# Mutating a helical minibinder against a putative Fis-like DNA-binding protein

The binder covered a mostly helical surface of a putative Fis-like DNA-binding protein from Gammaproteobacteria, where leucines, valines, isoleucines and a tyrosine lay among glutamates. The 81-residue minibinder laid two helices against it.

Target sequence, possibly one domain of the protein: MDNQISSLSDASPLANGSEGRMPLRFHVQQAVEQYFIELEGETATNLYQTILQEVEKPLLEVVLEQTQGNQSKTALILGLNRGTLRKKMQQYGLM

Starting binder: MSKKKKKKKKKLKKLEKKFEKKAKKARDKLKDILKYLIKKFFKDDDYPATDEEVDKLGPLLAKLIISAVRLRRVKRKLKKV

The two are predicted to dock like this:
Amino acid sequence: MDNQISSLSDASPLANGSEGRMPLRFHVQQAVEQYFIELEGETATNLYQTILQEVEKPLLEVVLEQTQGNQSKTALILGLNRGTLRKKMQQYGLM
Amino acid sequence: MSKKKKKKKKKLKKLEKKFEKKAKKARDKLKDILKYLIKKFFKDDDYPATDEEVDKLGPLLAKLIISAVRLRRVKRKLKKV
């Protein structure tokens, strides 16, 4: 039974400074936690879409380049159906 | 516009350019690493990449994320000035 509430400091990574050896998900978490600290209680808005778009757009661009614009192959590689891929391409100006 | 509002707007525009530059730099480097990884994936060798460039993905993504959310915040504040 948990009888102590964890703090943000309990979720901290190792302090040895070897960030290149941490998994990708750790780096994402740390960036978001740092931003919330900087906000000091200010409401964050559009956080999900802002982060998602910064990751999705370069991923789509690179895979499209490797498939020479073949949307069916691109969708297969990304694990997306073609309708979803087309919507994302329109959103990011890749069509 | 008062002197205080003009000074605040100037500071915010300087921050906007700073974060735009940082986001662009991180994004460009991220794309280079993604191109490398995807080209390696398409070769006859299915093994994942193990070189030093892969180890940079996490820190670059973190820099991109923090720069992008900081930029959005500055743009919101500029609209209010």
């Amino acid at each position: 039974m948990d009888n102590q509430i964890s703090s943000l400091s309990d979720a901290s990574p190792l302090a040895n400074g070897s960030e290149g050896r941490m998994p990708l998900r750790f780096h994402v978490q740390q960036a978001v936690e740092q931003y919330f600290i900087e906000l000091e209680g200010e409401t964050a808005t559009n956080l999900y879409q802002t982060i998602l778009q910064e990751v999705e757009k370069p991923l789509l661009e690179v895979v499209l380049e490797q498939t020479q614009g073949n949307q069916s192959k691109t969708a297969l590689i990304l694990g997306l159906n073609r309708g979803t891929l087309r919507k994302k391409m329109q959103q990011y100006g890749l069509m | 516009m008062s002197k205080k509002k003009k000074k605040k707007k100037k500071k915010l525009k300087k921050l906007e350019k700073k974060f735009e530059k940082k986001a662009k730099k991180a994004r460009d480097k991220l794309k280079d690493i993604l191109k490398y990884l995807i080209k390696k994936f398409f070769k006859d060798d299915d093994y994942p990449a193990t070189d030093e460039e892969v180890d940079k993905l996490g820190p670059l993504l973190a820099k991109l994320i923090i720069s992008a959310v900081r930029l959005r915040r500055v743009k919101r504040k500029l609209k209010k000035v």

Nothing was measured here: both the structures and the effects on binding were computed. Each trial applied a pair of mutations to the baseline, the best design up to that point, and was compared with it.

## Trial 1: R70Q and R72M

With R70Q and R72M, computed binding went down sharply. In the binder's second helix, R70 had formed a salt bridge with target E38, while R72 had rested against target N46 and hydrogen-bonded to it. The variant could not be placed reliably, so its contacts were unknown. Removing two positive charges beside an acidic surface may have been costly, but neither mutation could be blamed individually.

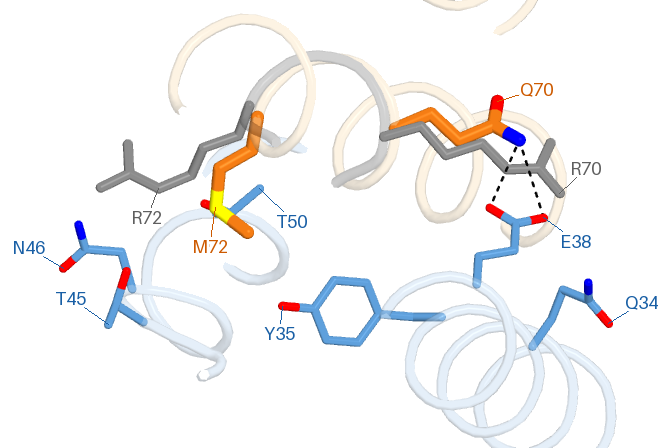
R70Q and R72M near target E38 and N46, with old side chains in gray, new ones in orange and target residues in blue. Here and below, any dashes link polar atoms that lie close in one sampled model; the text follows the consensus of the predictions, so the two can differ.

## Trial 2: R73H and R76V

R73H and R76V were predicted to impair binding. Both arginines, late in the second helix, had formed salt bridges with target E42. Histidine kept a hydrogen bond to E42 and lay against target Y35 and L39, but valine only grazed target T45, which R76 had hydrogen-bonded. Binder R72 also lost its hydrogen bond to N46. The combined loss of polar contacts was a plausible cause.

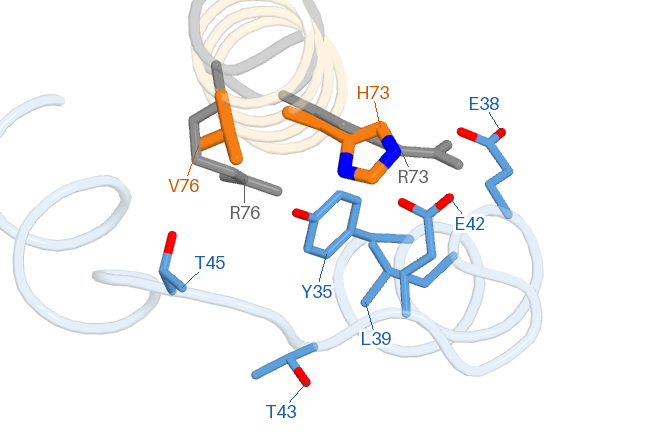
R73H and R76V with target Y35, L39, E42 and T45.

## Trial 3: K35R and I66L

The predicted effect of K35R and I66L was positive, and the pair became part of the baseline. In the first helix, arginine did what lysine had done, lying against target V62 and pairing with target E65. In the second, leucine kept the contacts with target Q34 and Y35 and also reached A31. A better nonpolar fit may have helped, although the two mutations were never separated.

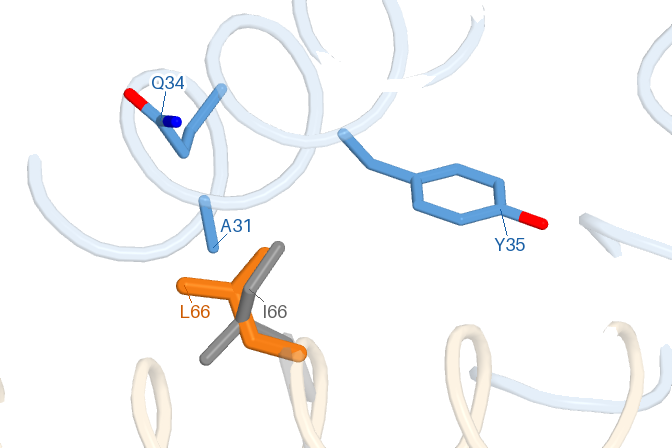
I66L beside target A31, Q34 and Y35.

## Trial 4: G58T and L64N

G58T and L64N sent computed binding far down and left no trustworthy model of the complex. Both sat in the second helix, where G58 had skimmed target L24 and H27, and L64 had leaned on target E54. Threonine may have crowded a close approach, or asparagine, polar and less suited to a helix, may have been a poor substitute for leucine.

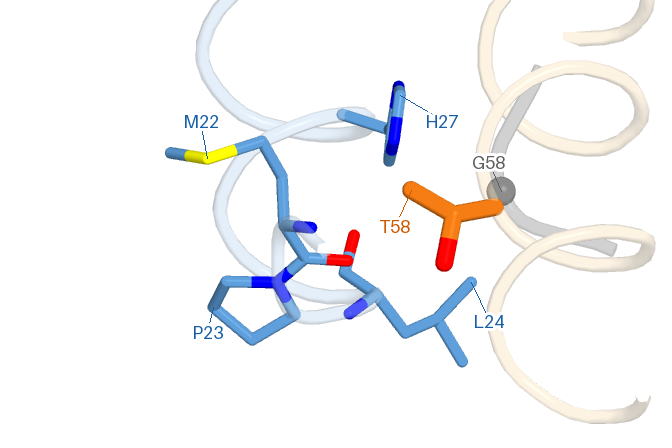
G58T near target L24 and H27, with the variant laid onto the earlier design's pose.

## Trial 5: R70E and R73Y

For R70E and R73Y, the predicted effect was strongly negative. Binder position 70 now held a negative charge close to target E38, its former salt-bridge partner. Tyrosine at 73 kept the contact with target L39, but left Y35 and had a hydrogen bond in place of the salt bridge to E42. Binder K77 gained a salt bridge to E42, while L66 lost touch with A31. Charge repulsion seemed the likeliest problem.

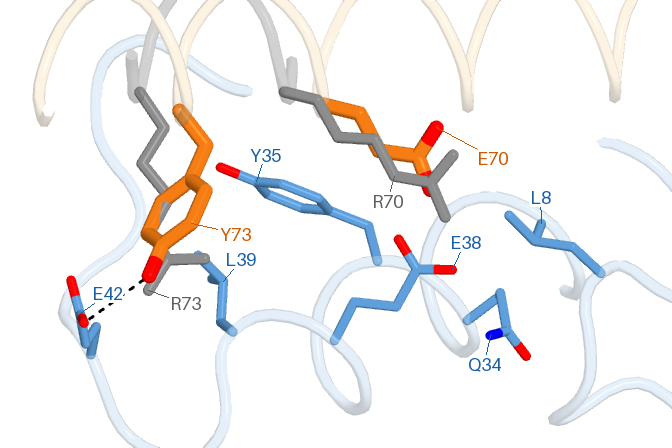
R70E and R73Y with target Y35, E38, L39 and E42.

## Trial 6: K39R and D51Y

Computed binding stayed about level with K39R and D51Y, and the baseline stood. Lysine and arginine alike only brushed target Q66 from the first helix. In the second, D51 had been in marginal contact with target R21, and tyrosine found no lasting partner. These peripheral side chains apparently had little to gain or lose.

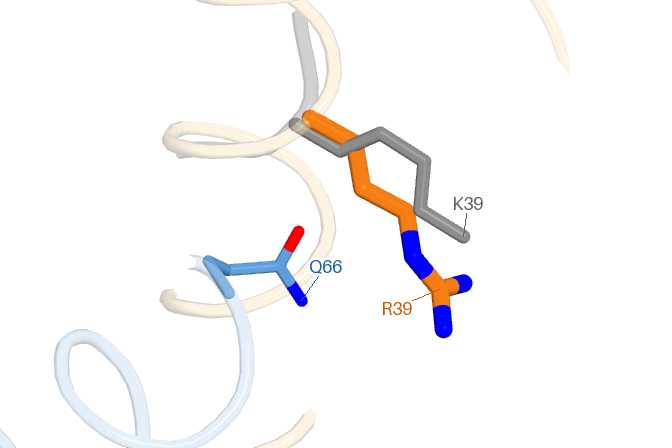
K39R near target Q66.

## Trial 7: L61Y and R76K

L61Y and R76K had an essentially neutral predicted effect and were not kept. L61 had rested on target L24 and V28. Tyrosine kept L24, exchanged V28 for V55 and hydrogen-bonded to the V55 backbone, so this patch could evidently accommodate a ring. Lysine at 76 lost both the salt bridge to target E42 and the hydrogen bond to T45, suggesting that these were dispensable or offset by other changes.

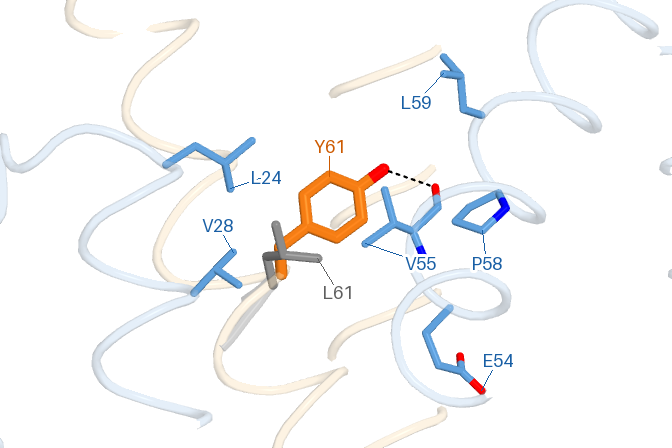
L61Y among target L24, V28 and V55.

## Trial 8: A49L and R70H

A49L with R70H was predicted to leave binding much as it was, so the baseline did not move. Position 49, in a binder loop, made no persistent contact with either side chain. Histidine at 70 hydrogen-bonded to target E38 and lay against Y35, while binder K77 picked up a salt bridge to E42. The salt bridge to E38 therefore looked replaceable, at least with these compensating contacts.

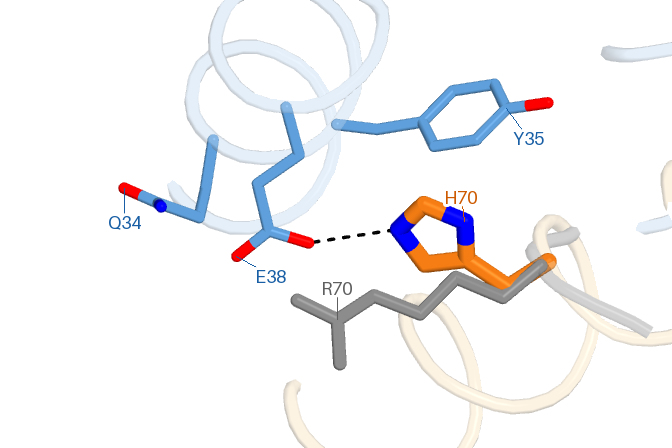
R70H with target Q34, Y35 and E38.

## Trial 9: F42V and D51N

Computed binding hardly moved with F42V and D51N, and neither was retained. F42, late in the first helix, had covered target Q66 and I77, which the smaller valine scarcely reached. Neighbouring binder residues may have made up the difference, as F41 met I77 and I38 met target V63. Asparagine at 51 gave up only a faint contact with target R21.

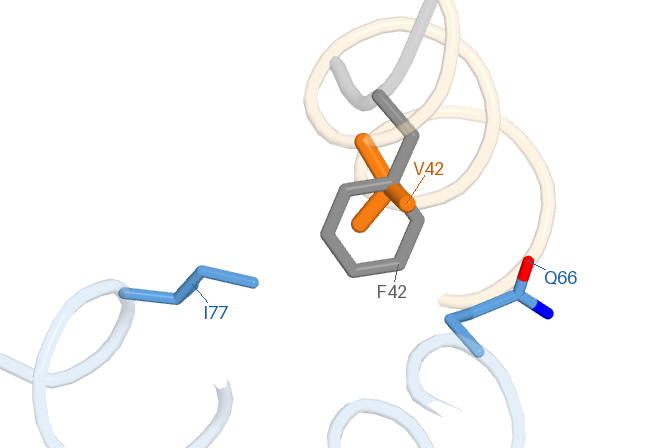
F42V near target Q66 and I77, with the old binder laid onto the new pose.

## Trial 10: I38M and L57A

I38M and L57A made no appreciable difference to predicted binding and were set aside. Binder I38 had lain against target V62 and Q66. The longer, more flexible methionine kept Q66 and reached V63 and I77 in place of V62, apparently an even trade. Position 57, in the second helix, only grazed target L24 as either leucine or alanine.

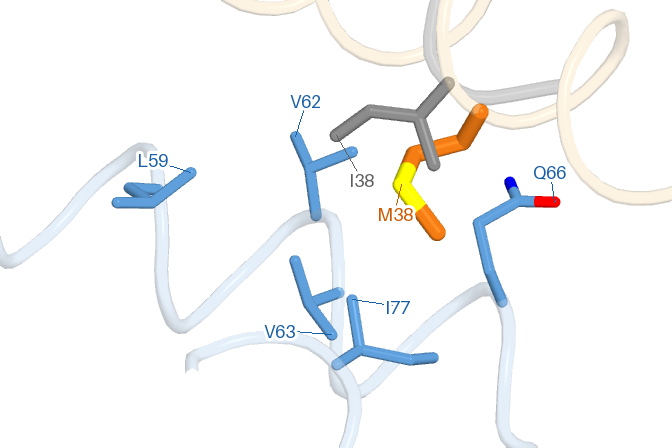
I38M among target V62, V63, Q66 and I77.

## Trial 11: A62G and V69L

Computed binding went up with A62G and V69L, and both were carried forward. In the second helix, V69 had contacted target Y35 and L47. Leucine kept those neighbours and extended to T50 and I51, though the backbone hydrogen bond to Y35 disappeared. Glycine at 62 only skimmed target H27, against which alanine had rested, and binder L66 lost A31. Fuller packing at 69 was the more obvious explanation, but a contribution from glycine could not be excluded.

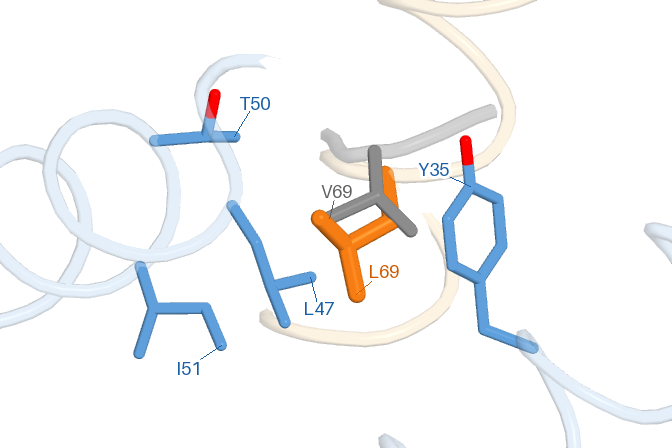
V69L among target Y35, L47, T50 and I51.

## Trial 12: L61D and L69M

L61D and L69M were predicted to impair binding severely. Aspartate at binder position 61 left target V28 and sat against L24, putting a charge on a nonpolar patch that had accepted leucine and tyrosine. Methionine at 69 kept target Y35 and L47, gained V32 and a backbone hydrogen bond to Y35, and lost T50 and I51. The misplaced charge, the altered packing or both could have been responsible.

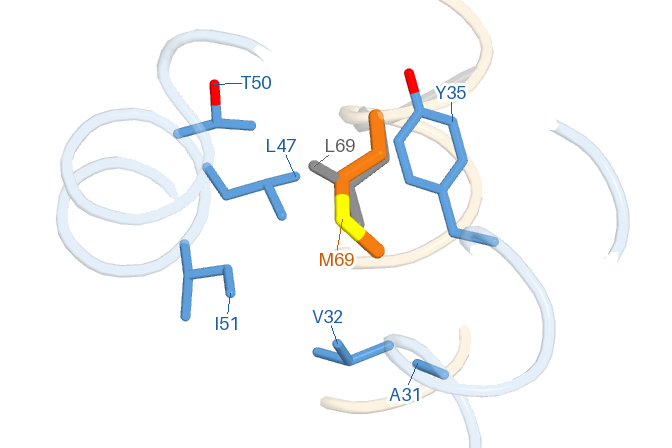
L69M with target V32, Y35, L47, T50 and I51.

## Trial 13: K25E and L60P

K25E and L60P were predicted to improve binding and entered the baseline. Neither position, in the first and second helix respectively, contacted the target consistently before or after. Elsewhere, binder L34 gained a contact with target L59, and binder R72 a hydrogen bond to the backbone of target T45. The mutations may have adjusted how the helices sat, but their own contacts did not explain the result.

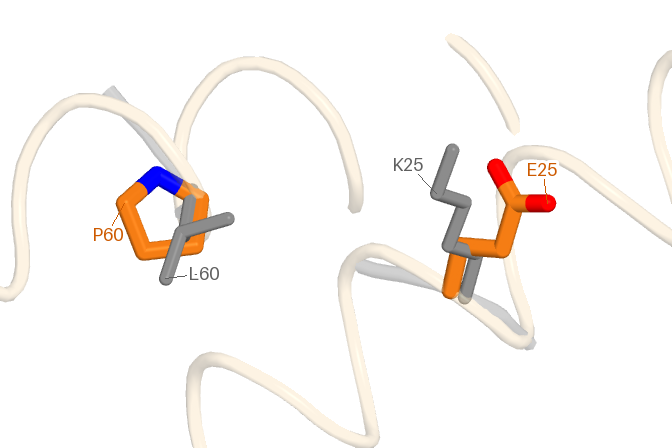
K25E and L60P, with no target residue close enough to be drawn.

## Trial 14: R35V and L69I

The predicted effect of R35V and L69I was negative. Valine at binder position 35 still touched target V62 but could not form the salt bridge to E65, and nearby binder I38 lost its contact with V62. Isoleucine at 69, which branches closer to the backbone than leucine, kept target Y35, L47 and T50 but missed I51. Each mutation removed a contact, so either might have mattered.

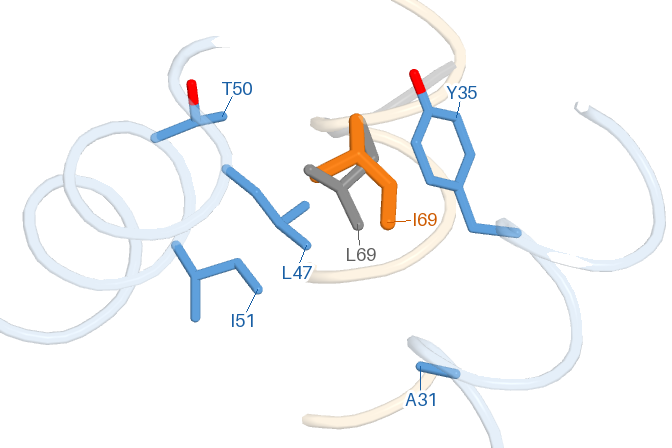
L69I among target Y35, L47, T50 and I51.

## Trial 15: R72H and R73H

R72H and R73H left computed binding roughly unchanged and were not adopted. Histidine at 72 lost target T50 but still lay against N46 and hydrogen-bonded to T45. Histidine at 73 stayed against target Y35 and L39, gave up a hydrogen bond to the E38 backbone, and hydrogen-bonded to E42 in place of the salt bridge. R73H thus seemed tolerable, which hinted that the decline in trial 2 involved R76V or that particular combination.

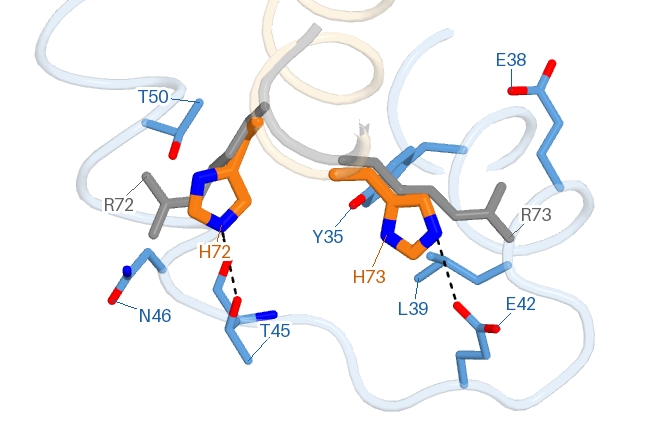
R72H and R73H with target Y35, L39, E42, T45 and N46.

## Trial 16: F42I and D55A

With F42I and D55A the predicted effect was negligible, and the baseline remained. Isoleucine preserved the phenylalanine's contacts with target Q66 and I77, and binder F41 again met I77, so a ring at 42 seemed unnecessary. Early in the second helix, alanine at 55 lost the aspartate's contact with target P23 and only brushed G20 and M22.

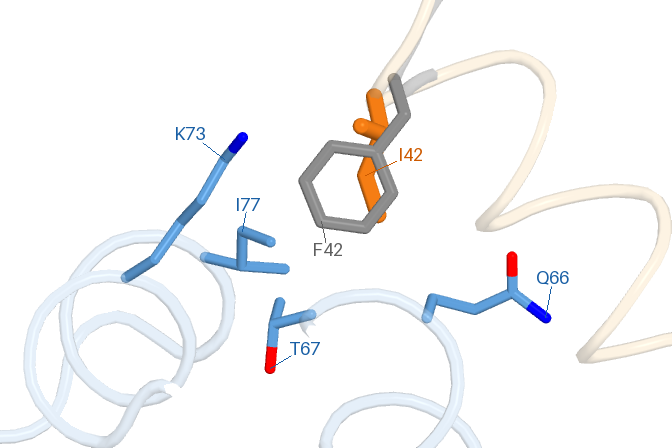
F42I beside target Q66 and I77.

## The final design and what the target wanted

The best design came from trial 13 and carried K25E, K35R, L60P, A62G, I66L and V69L. Its computed binding was far above that of the start, and its interface was modelled with confidence.

Final binder: MSKKKKKKKKKLKKLEKKFEKKAKEARDKLKDILRYLIKKFFKDDDYPATDEEVDKLGPPLGKLILSALRLRRVKRKLKKV

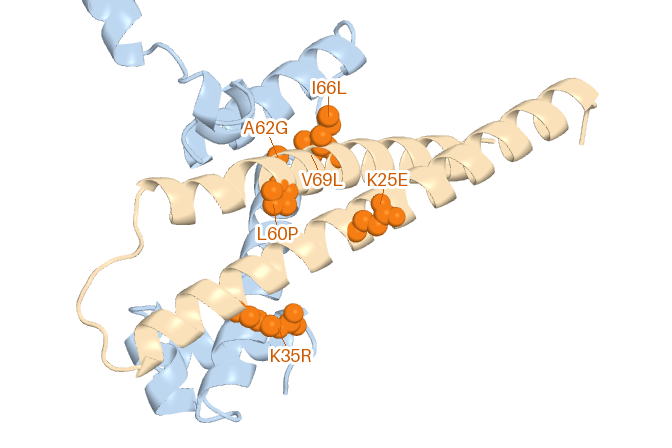
The whole final complex, with the target pale blue, the binder pale orange and side chains that differ from the start as orange spheres.

The predictions favored a nonpolar core on the binder's second helix: L61 against target L24 and V28, I65 against V28, A31 and I51, L66 against Q34 and Y35, and L69 against Y35, L47, T50 and I51. Leucine fared best at 69, and tyrosine was tolerated at 61. From the first helix, L34, I38 and F42 covered target L59, V62, Q66 and I77, with latitude for other nonpolar side chains at 38 and 42.

Around this core, the predictions favored basic side chains facing the target's glutamates: binder R27 with E54, K31 with E61, R35 with E65, R70 with E38, and R73 and R76 with E42. Histidine, which kept hydrogen bonds to the target, was tolerated at 70, 72 and 73, as was lysine at 76.

Since every mutation came with a partner, the warnings are inferences. The predictions argued most strongly against acidic side chains at binder positions 61 and 70, and against the pairs R70Q with R72M and G58T with L64N. They also disfavored pairs that put valine in place of arginine at 35 or 76.